Engineer: The target is a DUF4806 domain-containing protein from Ciona intestinalis: MMTSLHEIVTSQQQMAPEVFMRFSPADTDAGLMKLVKKFKNPGILASHIERQTLSKTITEFMGWFMTDDLVVQYSWTGRSSGGGKSNKIFKDHPLVNILLDVLSQTVLYKYSARPIVAIVIKSFF

The starting binder is a nanobody: QVQLVESGGGLVQPGGSLRLSCAASGSSFIFNRMGWYRQAPGEQRESVASMYSNGVAFYADSVKGRFTISRDNAKNTVALQMNSLKPEDTAVYYCHATLVLDDDRYDYWGQGTQVTVSS

Where do they meet?

Analyst: With each chain numbered sequentially, not by an antibody scheme, the nanobody's CDR2 lies against target S55, K56, T59, G63 and F124, and joins the framework in reaching target D68. CDR3 meets target V72, Y74, R79, S81 and the stretch from K122 to F125. All structures and binding changes here are computed, not measured.

Engineer: What does the nanobody mutation F58W do in CDR2?

Analyst: It ranks far lower than the start. F58 rests on target T59 and G63, while the variant has no reliable placement. The larger ring may not fit so close to the helix.

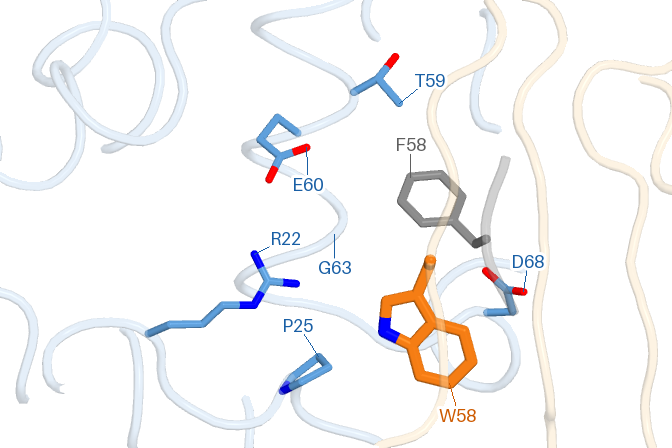
F58W near target T59, G63 and D68, with the old side chain gray, the new one orange and target residues blue. Only one of the repeated predictions is pictured each time, with dashes for its possible hydrogen bonds; the description keeps to bonds found in a majority of the models.

Engineer: And S50Y+Y52K+V100Q+R105E, across CDR2 and CDR3?

Analyst: It is predicted to impair binding severely. The original residues touch target D68, T59, S123 and F125, among others, but no convincing complex emerges for the variant. No single mutation can take the blame.

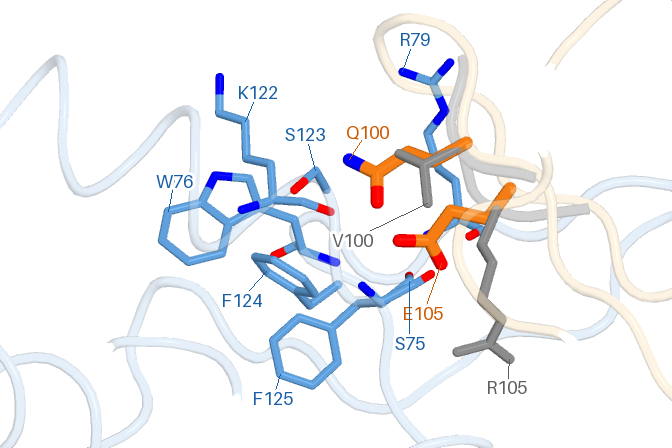
R105E and V100Q overlaid on the earlier pose, near target S75, S123 and F125.

Engineer: What about R105L alone?

Analyst: That ranks far lower. R105 hydrogen-bonds to the backbone of target V72 and Y74 and lies against V72 and F125. Leucine's side chain cannot donate such bonds, which may explain why the variant finds no dependable pose.

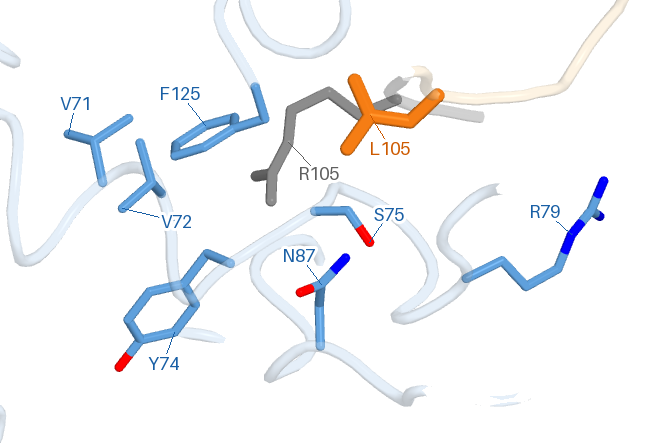
R105L overlaid on the earlier pose, near target V72, Y74 and F125.

Engineer: How does T98V in CDR3 fare?

Analyst: It is expected to reduce affinity sharply. T98 has no consistent target contact, yet swapping its hydroxyl for a methyl leaves the binding mode uncertain. The contacts don't explain this.

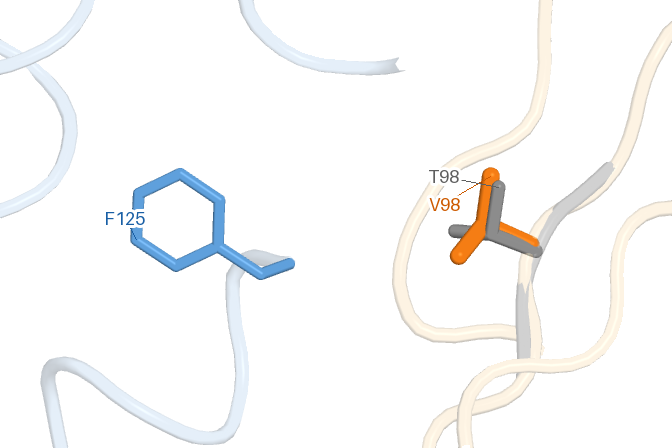
T98V overlaid on the earlier pose, near target F125.

Engineer: And D104H, in the same loop?

Analyst: It is predicted to be tolerated, ranking about level, and is not kept. A salt bridge to target R79 gives way to glancing contact with R79, S80 and S81, so that charge pair seems dispensable.

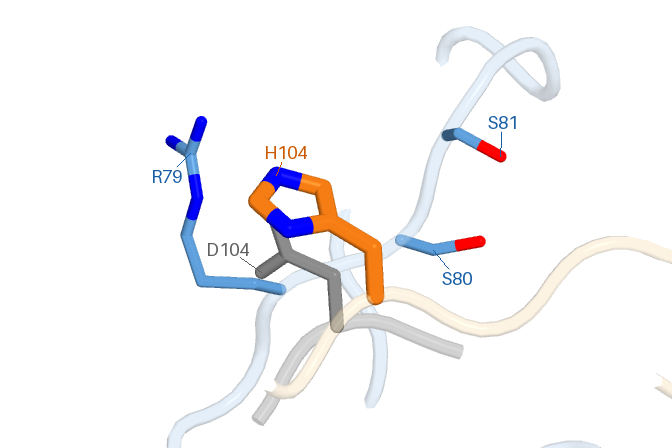
D104H beside target R79, S80 and S81.

Engineer: What happens with R105Y?

Analyst: It is predicted to be very damaging, with no trustworthy pose. A ring could in principle lie against target F125, but tyrosine probably cannot reproduce arginine's bonds to the target backbone.

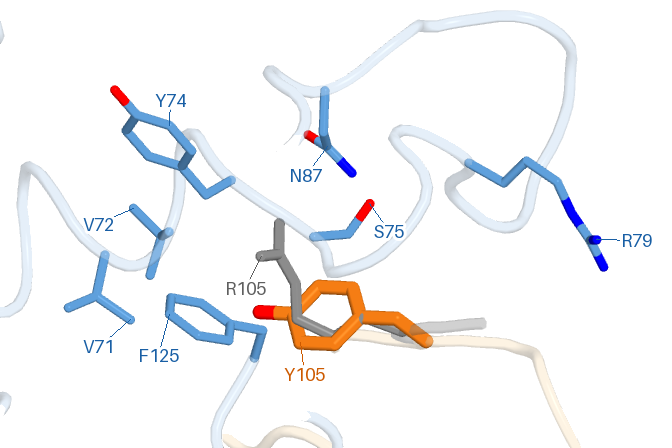
R105Y overlaid on the earlier pose, near target V72, Y74 and F125.

Engineer: And H96V, at the base of CDR3?

Analyst: It ranks lower. Histidine only grazes target V72, and valine makes no lasting contact. So faint a contact explains little, and an effect on loop shape is possible.

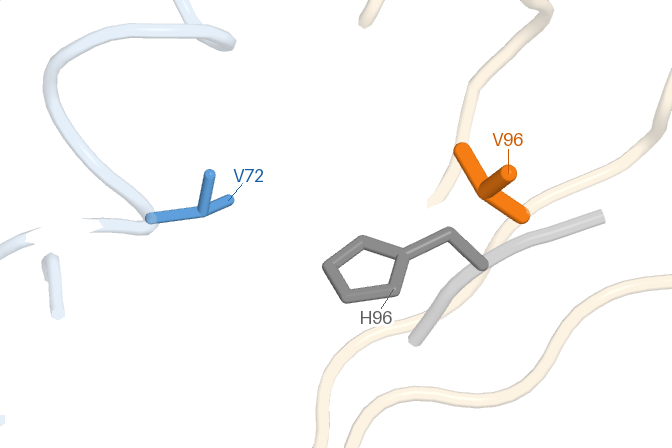
H96V near target V72.

Engineer: What about Y52F+N54D+V56T+R105D?

Analyst: The variant ranks far lower and cannot be placed reliably. N54 normally hydrogen-bonds to target S55 and T59, with Y52 and V56 packing nearby. The mutations alter that patch while putting an acid at binder position 105, and their effects can't be separated.

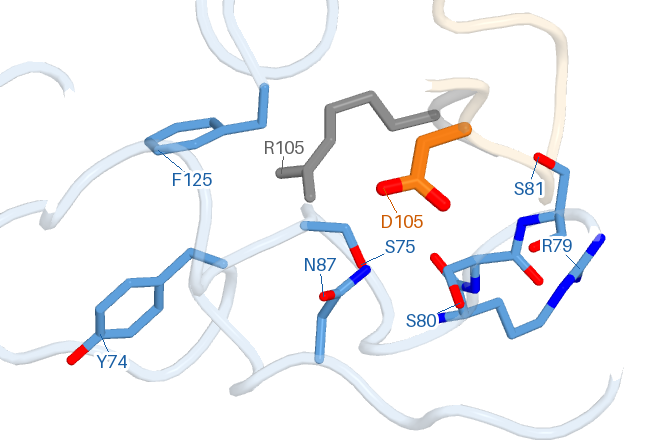
R105D overlaid on the earlier pose, near target Y74, S81 and F125.

Engineer: And Y52D by itself?

Analyst: It is predicted to impair binding greatly. Y52 sits against target T59 and F124, whereas aspartate yields no credible complex. It likely loses that packing and brings a negative charge near target D68.

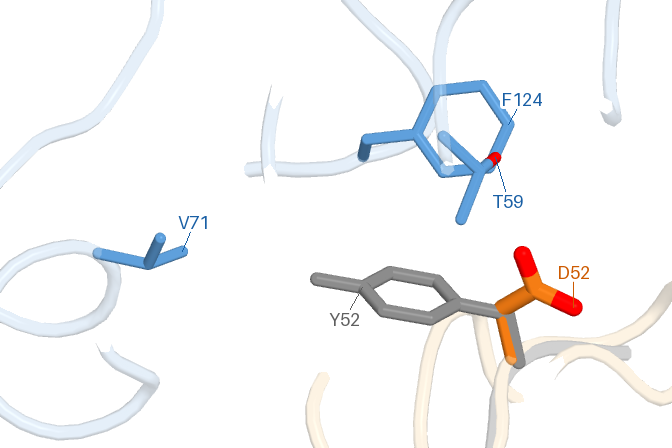
Y52D overlaid on the earlier pose, near target T59, V71 and F124.

Engineer: What does I30T do in CDR1?

Analyst: It ranks higher and replaces the start as the running best. Neither residue steadily touches the target, so direct contacts don't account for the gain.

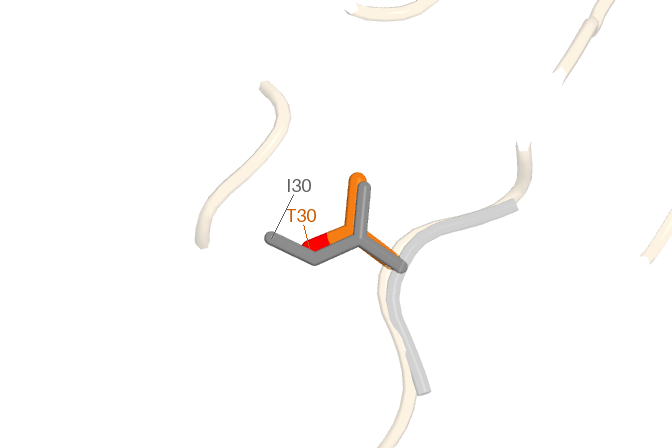
I30T, with no target residue close enough to draw.

Engineer: On that background, how does Y52G+D103N+R105P+Y106W fare?

Analyst: It is expected to reduce affinity greatly, and its pose is unresolved. Glycine removes the ring against target F124, asparagine the charge paired with target K122, and proline the donors to the target backbone. Tryptophan enlarges the ring beside target S81. Any of these could contribute.

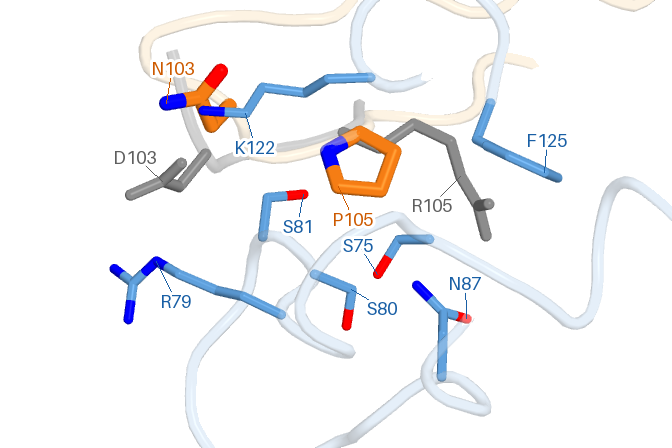
R105P and D103N overlaid on the earlier pose, near target S81, K122 and F125.

Engineer: And Y52R?

Analyst: It is predicted to improve binding and joins I30T in the running best. Arginine keeps the packing on target T59 and F124, adding a salt bridge to D68 and a hydrogen bond to the F124 backbone. Its long stem and charged tip apparently suit a partly nonpolar surface beside an acid.

The neighbors adjust too. Binder Y37 gains a bond to the target D68 backbone, binder S47 trades target D68 for another bond to D69, and binder F58 reaches target F124. Binder N32 loses its bond to target S123.

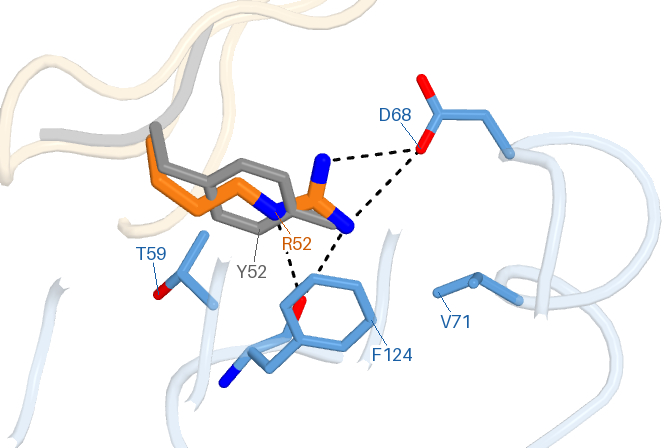
Y52R among target T59, D68, V71 and F124.

Engineer: What about N32S+F58Y+V100T+Y106F, across all three CDRs?

Analyst: It ranks far below the running best. S32 bonds to the target S123 backbone, T100 meets target K122, and F106 stays on target S81. However, Y58 sits on target D68 instead of T59, G63 and F124, and the framework's Y37 and S47 lose their bonds to target D68 and D69. Those losses may outweigh the gains, though no mutation is isolated.

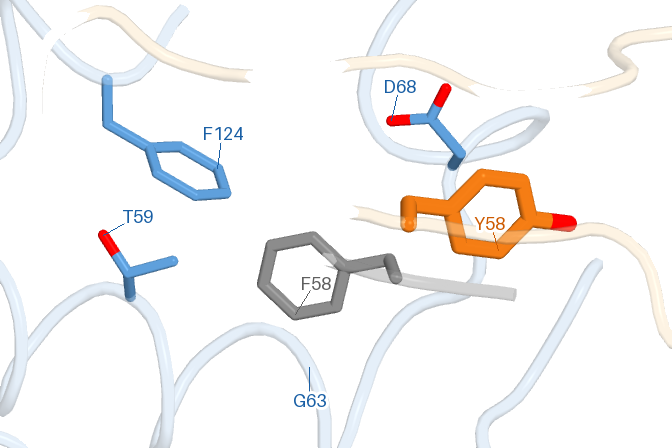
F58Y near target T59, G63, D68 and F124.

Engineer: How does T98V do with I30T+Y52R present?

Analyst: It is again predicted to be very damaging. Either residue only brushes target F125. Binder N32, V100 and R105 gain contacts with target S123 or F125, but the framework bonds to target D68 and D69 disappear, suggesting an unfavorable shift in how the nanobody sits.

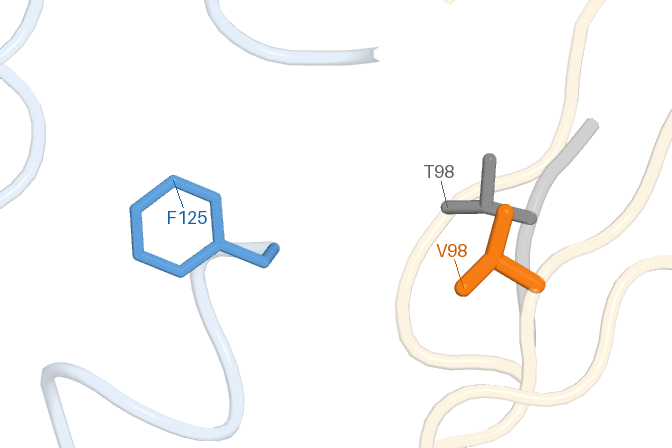
T98V beside target F125.

Engineer: And S53D+T98V+D102Y+R105K?

Analyst: This variant is expected to enhance affinity, and all four mutations enter the running best. K105 keeps the bonds to the backbone of target V72, Y74 and S81, adds one to that of F125, and loses one that arginine makes to target N87 in this background. It packs against target S75 and F125. Y102 grazes target K122 as binder D103 stops packing there, V98 still just skims target F125, and D53 has no stable contact.

Lysine plausibly preserves arginine's role as a long, positive donor, but the credit belongs to the set, which somehow accommodates T98V.

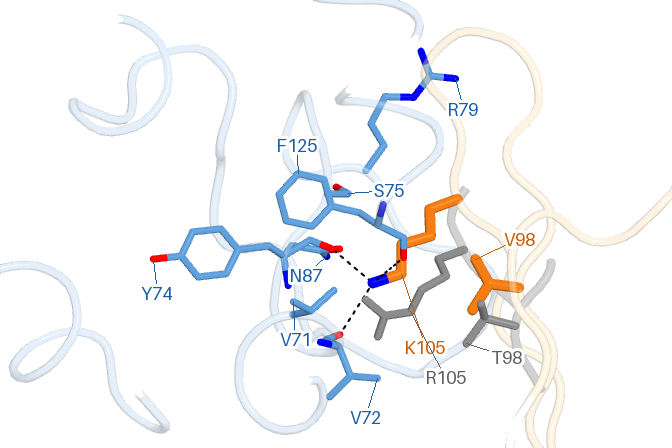
R105K and T98V near target V72, Y74, S75 and F125.

Engineer: What does R52F do from there?

Analyst: It ranks far lower, with no well-defined pose. Phenylalanine might cover target T59 and F124, but it cannot pair with D68 or bond to the F124 backbone. Packing alone appears insufficient here.

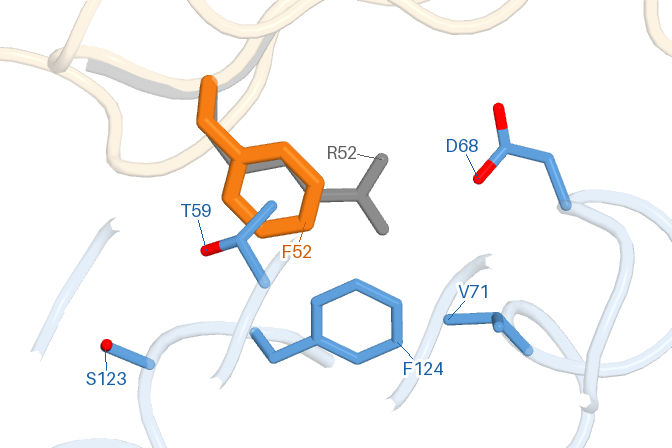
R52F overlaid on the earlier pose, near target T59, D68 and F124.

Engineer: Which design is best overall?

Analyst: The one carrying I30T+Y52R+S53D+T98V+D102Y+R105K, which ranks far above the start and has a confidently predicted interface: QVQLVESGGGLVQPGGSLRLSCAASGSSFTFNRMGWYRQAPGEQRESVASMRDNGVAFYADSVKGRFTISRDNAKNTVALQMNSLKPEDTAVYYCHAVLVLYDDKYDYWGQGTQVTVSS

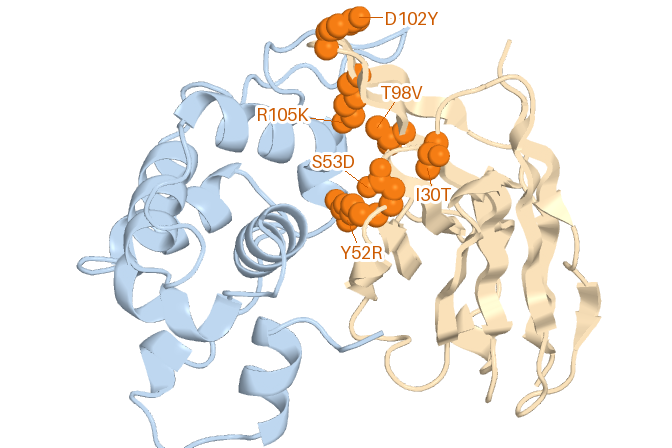
The final complex, with the target pale blue, the binder pale orange and side chains that differ from the start as orange spheres.

Engineer: What does this target want from a binder?

Analyst: The predictions favor two long, positive side chains: arginine at binder position 52, reaching target D68 and F124, and lysine or arginine at 105, bonding to the backbone of target V72 and Y74. The favored designs also keep binder N54, V56 and F58 on the helix around target T59, and framework hydrogen bonds to target D68 and D69. Threonine is preferred at binder position 30 for unclear reasons, while the acid at 104 seems optional.

They disfavor aspartate or phenylalanine at 52, leucine or tyrosine at 105, tryptophan at 58 and valine at 96. Acids at 105 appear only in combinations, both ranking far lower. T98V is best avoided as a lone mutation, although a higher-ranking combination can carry it.